# Tuning an antibody Fv against an archaeal AAA ATPase

The target was an AAA ATPase from Halococcus thailandensis, and the sequence used may represent just one domain of the protein.

Target sequence: MLRTGRFSEKIEVPPPAADTRIALFDAHLSAPVDGIDPEAIGARTDGFVASDMANVAERSARKAMQRAKSETGSGEVTQQDVMEAVSEVDSGQ

The binder was an antibody Fv, made of a heavy (VH) and a light (VL) variable domain.

Starting design: VH: EVQLVESGGGLVQPGGSLRLSCAASGFTISKAYLHWVRQAPGKGLEWVAYISVSDGSTSYADSVKGRFTISADTSKNTAYLQMNSLRAEDTAVYYCARAIKKGPLSPRLVIYYWGQGTLVTVSS VL: DIQMTQSPSSLSASVGDRVTITCRASQSIDDDLAWYQQKPGKAPKLLIYSASTLKSGVPSRFSGSRSGTDFTLTISSLQPEDFATYYCQQDYDSSGITFGQGTKVEIK

Predicted starting complex, target first:
């Protein structure tokens, strides 16, 4: 259904490439990292859009912060944090 | 949990040798960035040596170049500091320290983990 | 070689005081400066990295700032557990890091 008074042409924006997804993840992650493999992140996020990559970064940082609060970690983000976050975002969040 | 445990400190005469160990647990050192940092009694922190274990690159403070060697044995998950031609001014607590990347793509490192230290005393 | 000049070498303060410690780099190091706290007989602890970013779990009374090559650690209201020695350290050159000489914060 079209909104009144608009000329609109839907332009399909393709999902970002792996290098761009990795850069988006890096740009949104404001924590130090331990054992992160950027190439593995790119390989596991096929089809993710910019907002998905930001969500992955936010979830990853939250997992690390929760470990620091419970004294089971030091606030660094691990590859496990990232892969869990990817799975959560991929499964419909 | 990440741990670094130094050992091998002790009393040694000037001109002697000693090898320090840094046993790592909770991570694999094969891609780690490691430092040795020392602190003479009542003095400040002094950087000694660095290794990037993945590519084997090393660097040393001028005060120890030619006398000290940093190395790693990935099969034992342990780093070492071989100290030769020891001098009184080498008397210090020696810390093993691990740096991690400041972000996923960052080439920049921050020392994030420290061991408890091991005391080396070089009596003159 | 990047030299870090830290001042003062010591200071006396009371609980509740605002404490400021400065560190000057001999060249531009961007924001690549860390602050450590060390208590007697213990290893250093990371407080702040990248000049102003608190490590997780560090109390918010600690803050860091940069102006050019001058870096500042501030404790807004000194607590009994904050009496310690503080070190700045540049990590701009990971193969040649350097520390300031330290600042001892003592009870007045």
């Amino acid at each position: 259904m079209l909104r009144t008074g608009r000329f609109s042409e839907k332009i399909e924006v393709p999902p970002p490439a792996a290098d761009t997804r990795i850069a988006l993840f890096d740009a949104h992650l404001s924590a130090p990292v331990d054992g992160i493999d950027p190439e593995a992140i790119g390989a596991r996020t096929d089809g993710f859009v910019a907002s998905d990559m930001a969500n992955v970064a936010e979830r990853s940082a939250r997992k690390a912060m929760q470990r620091a609060k419970s004294e089971t970690g030091s606030g660094e983000v691990t590859q496990q944090d990232v892969m869990e976050a990817v799975s959560e975002v991929d499964s419909g969040q | 949990e990440v741990q670094l445990v130094e050992s091998g400190g002790g009393l040694v005469q000037p001109g002697g040798s000693l090898r320090l160990s840094c046993a790592a647990s909770g991570f694999t050192i094969s891609k780690a960035y490691l430092h040795w940092v020392r602190q003479a009694p009542g003095k400040g922190l002094e950087w000694v040596a660095y290794i990037s274990v993945s590519d084997g690159s090393t660097s040393y403070a001028d005060s120890v170049k030619g006398r000290f060697t940093i190395s790693a044995d990935t099969s034992k998950n342990t780093a070492y500091l071989q100290m030769n031609s020891l001098r009184a001014e080498d008397t210090a607590v020696y810390y093993c320290a691990r740096a991690i990347k400041k972000g996923p793509l960052s080439p920049r490192l921050v020392i994030y983990y420290w061991g408890q230290g091991t005391l080396v005393t070089v009596s003159s | 070689d990047i030299q870090m000049t830290q001042s003062p070498s010591s200071l006396s303060a009371s609980v509740g005081d605002r404490v400021t410690i400065t560190c000057r780099a001999s060249q531009s190091i961007d924001d690549d400066l860390a602050w450590y706290q060390q208590k007697p007989g213990k290893a250093p602890k990371l407080l702040i990295y990248s000049a102003s970013t608190l490590k997780s779990g560090v109390p918010s009374r600690f803050s860091g700032s940069r102006s050019g090559t001058d870096f500042t650690l501030t404790i807004s209201s000194l607590q009994p557990e904050d009496f310690a020695t503080y070190y700045c350290q540049q990590d701009y050159d990971s193969s040649g890091i350097t520390f300031g000489q330290g600042t001892k914060v003592e009870i007045k």

Numbering runs sequentially along each chain rather than following an antibody scheme. Binder residues carry a VH or VL label, and unlabelled residues belong to the target. Every structure and binding effect described here was computed, and none was measured.

The site centred on a target loop running through Leu29, Ala31, Pro32, Val33 and Asp34. Nearby lay a helical patch comprising Ile22, Phe25, Asp26 and Pro38, and another loop carrying Ser74, Gly75 and Glu76. The starting Fv approached mainly through CDR-H3, with VL Tyr49 resting on Pro32. Each mutant was compared with the parent sequence, meaning the best design at that point.

## 1. VL Lys55Met

The predicted outcome for VL Lys55Met, relative to the parent sequence, was a gain. The lysine, in CDR-L2, had only grazed Ser74, whereas methionine packed against Pro32 and Gly75. An uncharged, flexible chain plausibly suited the proline ring better.

Neighbouring contacts shifted too. VL Tyr49 gained packing and a backbone hydrogen bond at Ala31, while VH Tyr112 left Pro32 and Glu76 and moved its hydrogen bond from the backbone of Ser74 to that of Gly75. This mutant became the parent sequence.

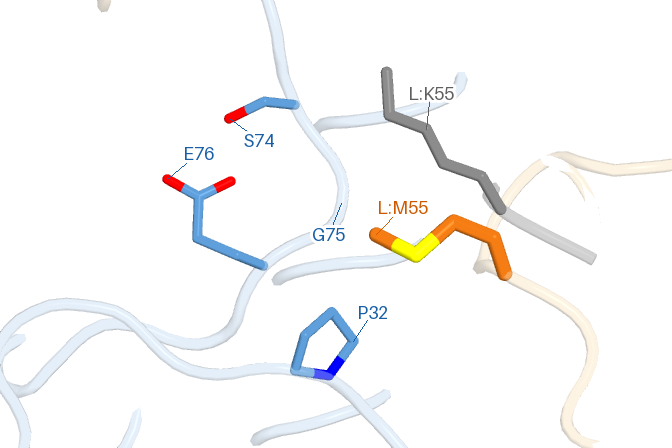
VL Lys55Met near Pro32, Ser74, Gly75 and Glu76, with the old side chain in gray, the new one in orange and target residues in blue. Dashes in these pictures mark polar contacts in a single prediction; only those that persist from model to model count as bonds in the text.

## 2. VH Gly103Leu

The VH Gly103Leu mutant was predicted to bind less tightly than the parent sequence. This CDR-H3 glycine had made only glancing contact with Asp26, Ala31 and Val33. Leucine packed on Asp26 and Leu29, while VH Pro104 reached Ile36 and VL Tyr49 hydrogen-bonded to the Ser30 backbone. The added contacts did not explain the loss, though a purely nonpolar group may have been a poor neighbour for Asp26. Glycine stayed.

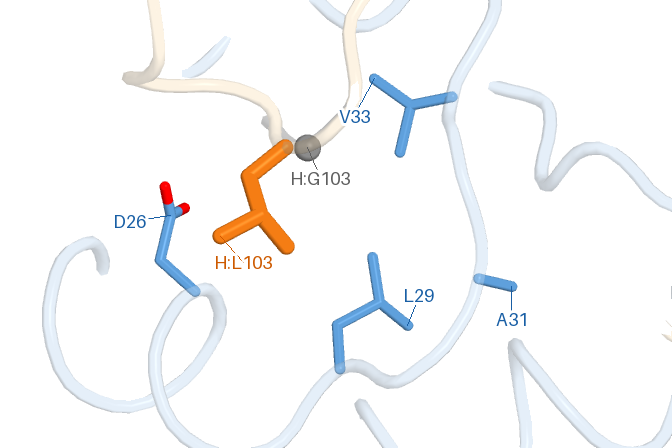
VH Gly103Leu beside Asp26, Leu29, Ala31 and Val33.

## 3. VL Met55Ile

The computed verdict on VL Met55Ile was that it made little difference. Isoleucine kept the packing on Pro32 but lost Gly75, and VH Tyr112 regained its contact with Glu76. Nonpolar contact with Pro32, which both side chains supplied, seemed to be what counted. Methionine was retained.

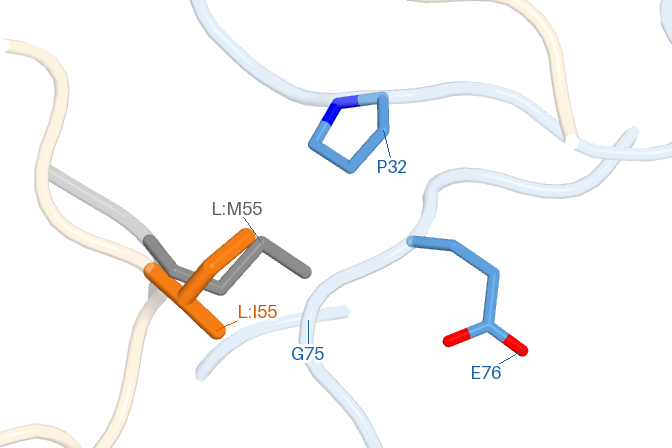
VL Met55Ile with Pro32, Gly75 and Glu76.

## 4. VL Tyr49Arg

In the models, VL Tyr49Arg looked like a large step backward. The framework tyrosine had packed on Ala31 and Pro32 and hydrogen-bonded to the Ala31 backbone. With arginine, the complex could not be modelled reliably, so there were no new contacts to inspect. Aromatic rings sit well against proline, and a flexible, charged chain probably could not replace that fit. The substitution was dropped.

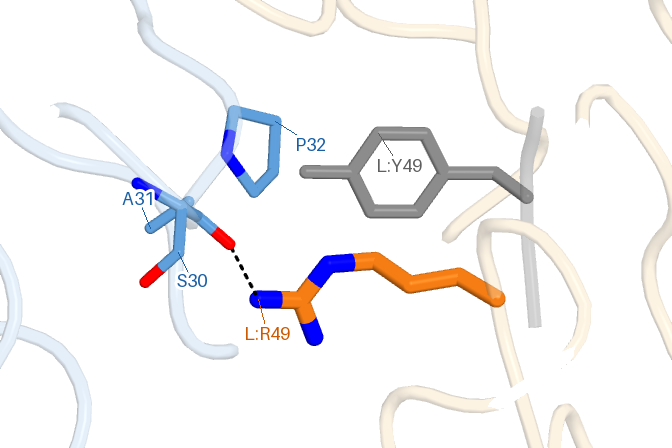
VL Tyr49Arg next to Ser30, Ala31 and Pro32.

## 5. VH Ile100Asn

For VH Ile100Asn, the prediction was a heavy loss against the parent sequence. This CDR-H3 isoleucine had lain across Pro32, Val33, Asp34 and Glu76, spanning both target loops. The asparagine mutant gave no trustworthy binding arrangement. A polar amide likely made a poor cover for the nonpolar surfaces of proline and valine, and isoleucine was kept.

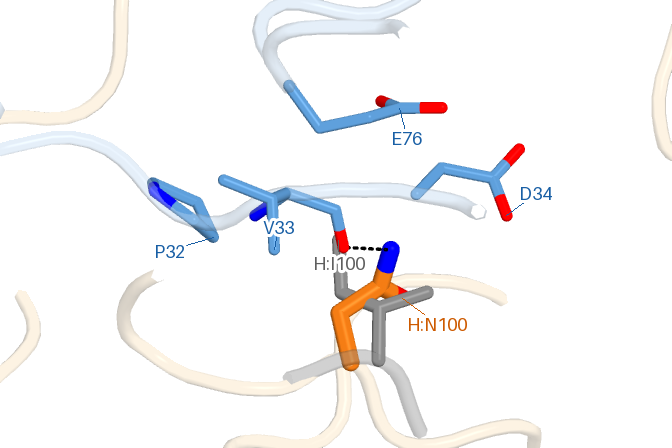
VH Ile100Asn among Pro32, Val33, Asp34 and Glu76.

## 6. VH Gly103Phe

The VH Gly103Phe mutant was expected to bind far less tightly than the parent sequence. Where glycine had brushed Asp26, Ala31 and Val33, phenylalanine left the Fv without a dependable placement on the target. Together with the leucine result, this suggested that hydrophobic bulk was unwelcome here, and a rigid ring especially so. Glycine again remained.

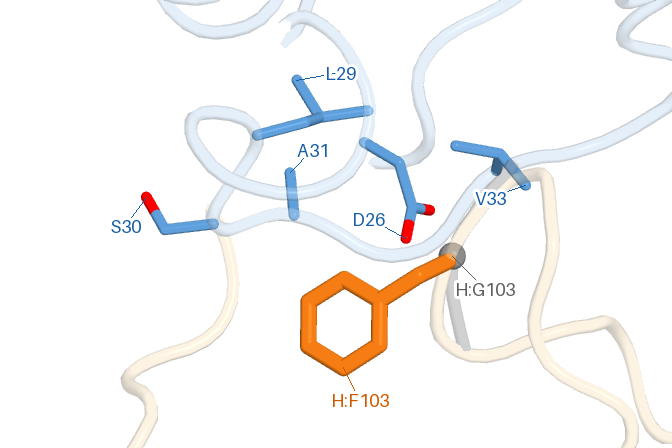
VH Gly103Phe with Asp26, Leu29, Ser30, Ala31 and Val33.

## 7. VH Lys101Arg

VH Lys101Arg came out as detrimental to predicted binding. Both residues made the same main-chain hydrogen bond between CDR-H3 and Val33, an interaction that does not use the side chain. The positive charge was preserved as well, so the contacts offered no explanation for the decline. Lysine stayed.

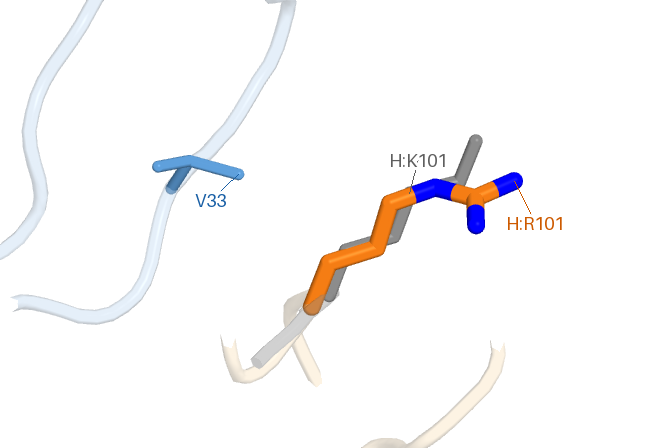
VH Lys101Arg near Val33.

## 8. VH Arg98Asn

The modelled VH Arg98Asn mutant looked much worse than the parent sequence. From the base of CDR-H3, arginine had formed a salt bridge with Asp34, while the shorter, neutral asparagine made no stable contact with the target. VH Pro104 picked up Ile36 and VH Tyr113 packed on Glu76, but these additions apparently could not make up for the missing charge pair. Arginine was retained.

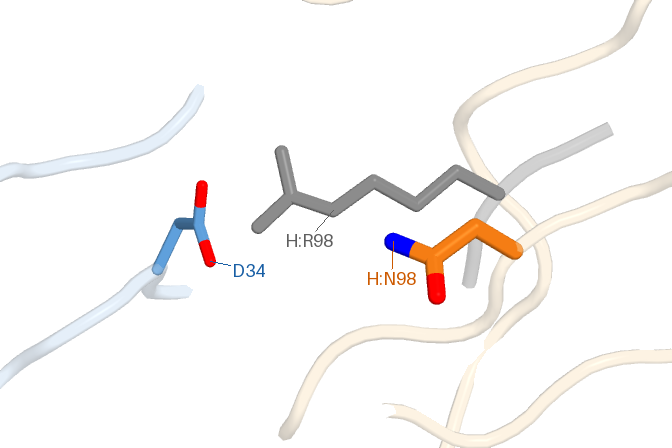
VH Arg98Asn and Asp34.

## 9. VH Leu105Phe

Set against the parent sequence, VH Leu105Phe was a large predicted loss. This CDR-H3 leucine had nestled against Ile22, Asp26 and Pro38, with its backbone hydrogen-bonded to Asp26. Phenylalanine yielded no convincing model of the complex. As both side chains are hydrophobic, the size or shape of the ring was the likelier problem. The mutant was set aside.

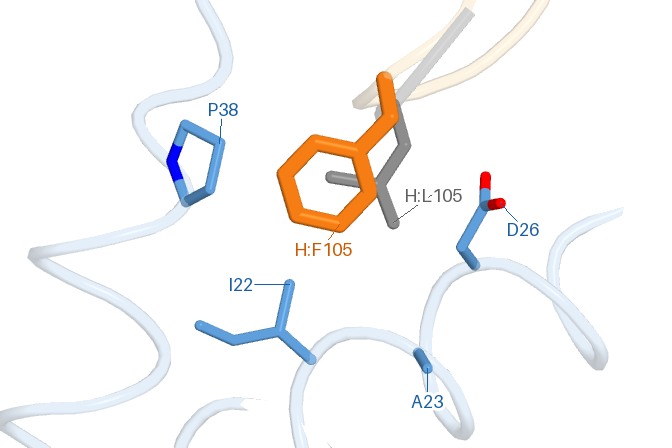
VH Leu105Phe by Ile22, Ala23, Asp26 and Pro38.

## 10. VH Gly103Lys

The VH Gly103Lys mutant was predicted to bind more tightly than the parent sequence. In place of glycine's faint contacts, lysine packed along Asp26 and hydrogen-bonded to its backbone.

Leucine had also packed on Asp26, so filling the space was evidently not enough. Lysine's slender chain ends in an amino group that can donate hydrogen bonds, which neither the leucine nor the phenylalanine side chain can do. Its positive charge may also have suited the acidic surroundings. This became the new parent sequence.

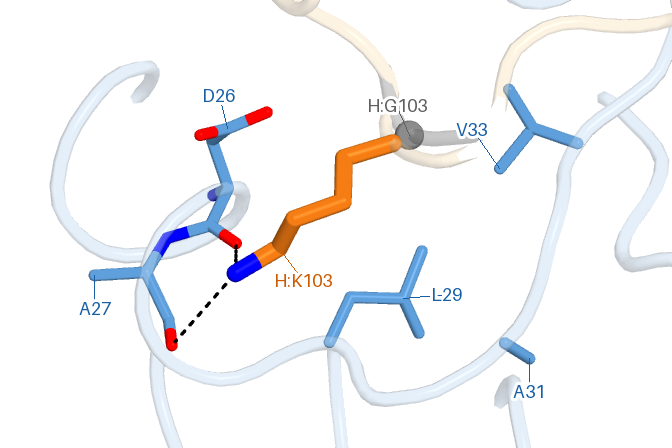
VH Gly103Lys with Asp26, Ala27, Leu29, Ala31 and Val33.

## 11. VH Tyr112Ser

The computed effect of VH Tyr112Ser was beneficial. This CDR-H3 tyrosine had packed on Ser74 and hydrogen-bonded to the Gly75 backbone, whereas serine only just reached Ser74. The contacts alone did not account for the improvement. Perhaps the large ring had crowded the target loop, at a cost greater than its interactions repaid. The substitution joined the parent sequence.

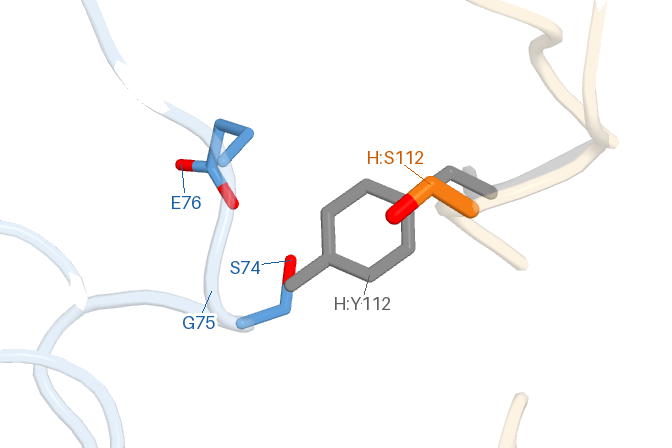
VH Tyr112Ser beside Ser74, Gly75 and Glu76.

## 12. VL Tyr49Glu

By prediction, VL Tyr49Glu was a major setback. In the current parent sequence, the tyrosine hydrogen-bonded to the backbones of Ser30 and Ala31 and packed on Ala31 and Pro32. Glutamate kept only the Pro32 packing, and VH Tyr113 traded a hydrogen bond with Asp34 for one with Ser74.

Side chains of either charge had now fared badly here, which pointed to the value of tyrosine's own combination of ring and hydroxyl. Tyrosine stayed.

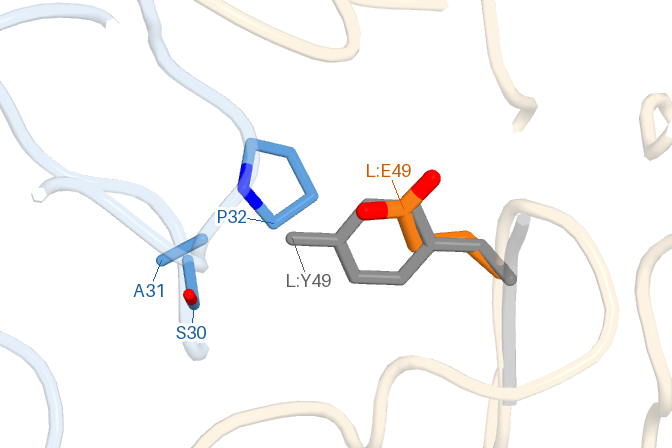
VL Tyr49Glu next to Ser30, Ala31 and Pro32.

## 13. VH Pro104Phe

The modelled outcome for VH Pro104Phe was a steep loss. This CDR-H3 proline had packed on Phe25, Asp26, Leu29 and Val33. Phenylalanine kept Phe25 and Asp26, reached Ile22, Ile36, Pro38 and Ile41, and added a hydrogen bond from its backbone to Asp26, but it gave up Leu29 and Val33. Meanwhile, VH Lys103 bonded to the Ala27 backbone, and VH Leu105 lost Pro38 and gained Ala23.

The ring seemed to have displaced its neighbour, and removing proline may also have loosened the CDR loop. Proline was kept.

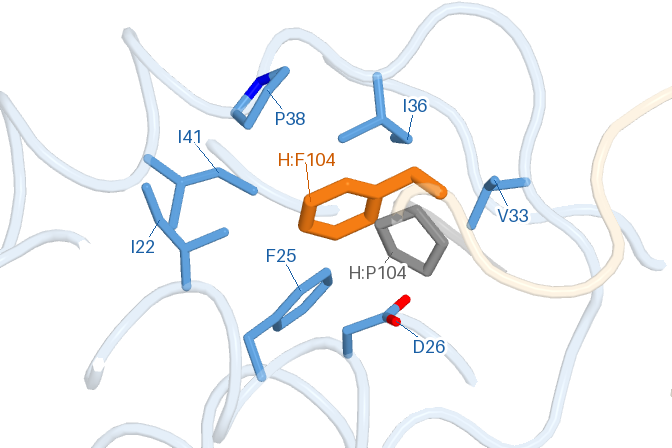
VH Pro104Phe among Ile22, Phe25, Asp26, Val33, Ile36, Pro38 and Ile41.

## 14. VH Leu105Ile

The VH Leu105Ile mutant was expected to bind much more weakly than the parent sequence. Isoleucine preserved the backbone hydrogen bond to Asp26 and the packing on Asp26 and Pro38, but no longer touched Ile22. It has the same atoms as leucine and branches closer to the backbone, so the position appeared very sensitive to shape. Leucine remained.

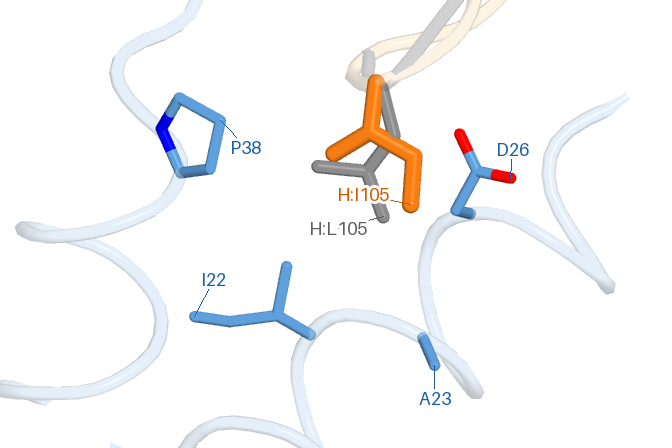
VH Leu105Ile with Ile22, Ala23, Asp26 and Pro38.

## 15. VH Ile29Leu

The calculations found VH Ile29Leu inconsequential. Neither side chain at this CDR-H1 position made lasting contact with the target, which was probably why exchanging the isomers mattered so little. The parent sequence was unchanged.

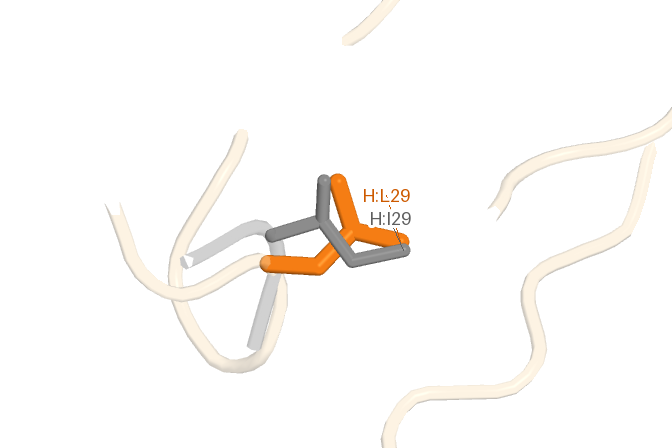
VH Ile29Leu, with no target residue close enough to be drawn.

## 16. VH Leu105Gln

In the predictions, VH Leu105Gln looked like a big step backward. Glutamine touched Ile22, Asp26 and Pro38 just as leucine had, and the backbone hydrogen bond to Asp26 survived. With the same partners in reach, the likely cost was placing a polar amide against Ile22 and Pro38. Taken with the phenylalanine and isoleucine mutants, this implied that both shape and hydrophobicity mattered. Leucine was retained.

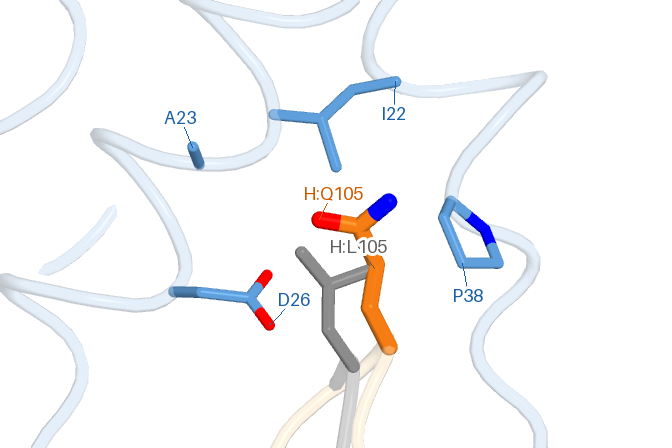
VH Leu105Gln by Ile22, Ala23, Asp26 and Pro38.

## The final design

The best design was VL Lys55Met + VH Gly103Lys + VH Tyr112Ser, which was predicted to bind far better than the starting Fv.

Final design: VH: EVQLVESGGGLVQPGGSLRLSCAASGFTISKAYLHWVRQAPGKGLEWVAYISVSDGSTSYADSVKGRFTISADTSKNTAYLQMNSLRAEDTAVYYCARAIKKKPLSPRLVISYWGQGTLVTVSS VL: DIQMTQSPSSLSASVGDRVTITCRASQSIDDDLAWYQQKPGKAPKLLIYSASTLMSGVPSRFSGSRSGTDFTLTISSLQPEDFATYYCQQDYDSSGITFGQGTKVEIK

Its interface was modelled with confidence. VH Lys103 hydrogen-bonded to the backbones of Asp26 and Leu29, and VH Tyr113 bonded to Asp34 while packing on Glu76. At the edge, VL Thr53 rested on Ser30 and VL Ser56 on Met65.

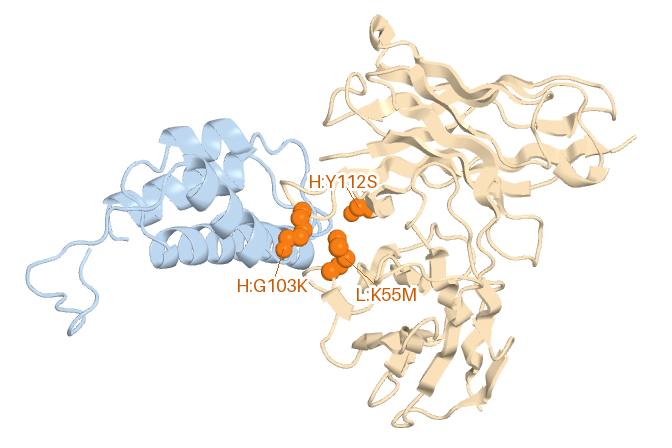
The whole final complex, with the target in pale blue, the binder in pale orange and the side chains that differ from the start as orange spheres.

## What this target wants from a binder

Along the central target loop, the predictions favored nonpolar cover for Pro32 and Val33, with polar partners alongside. That meant isoleucine at VH 100, tyrosine at VL 49, and methionine or isoleucine at VL 55. Arginine at VH 98 paired with Asp34, and lysine was preferred to arginine at VH 101, where the backbone met Val33.

Around Asp26, they favored a flexible hydrogen-bond donor, lysine, at VH 103, followed by a compact proline at VH 104 and a closely fitting leucine at VH 105. Near Ser74, a small serine at VH 112 did better than tyrosine.

The models argued against hydrophobic bulk at VH 103, phenylalanine anywhere from VH 103 to VH 105, polar amides at VH 100 or VH 105, a charge at VL 49, and losing the salt bridge to Asp34. Even leucine's isomer was a poor substitute at VH 105. Throughout, predicted binding seemed to depend more on matching shape and chemistry than on touching more of the target.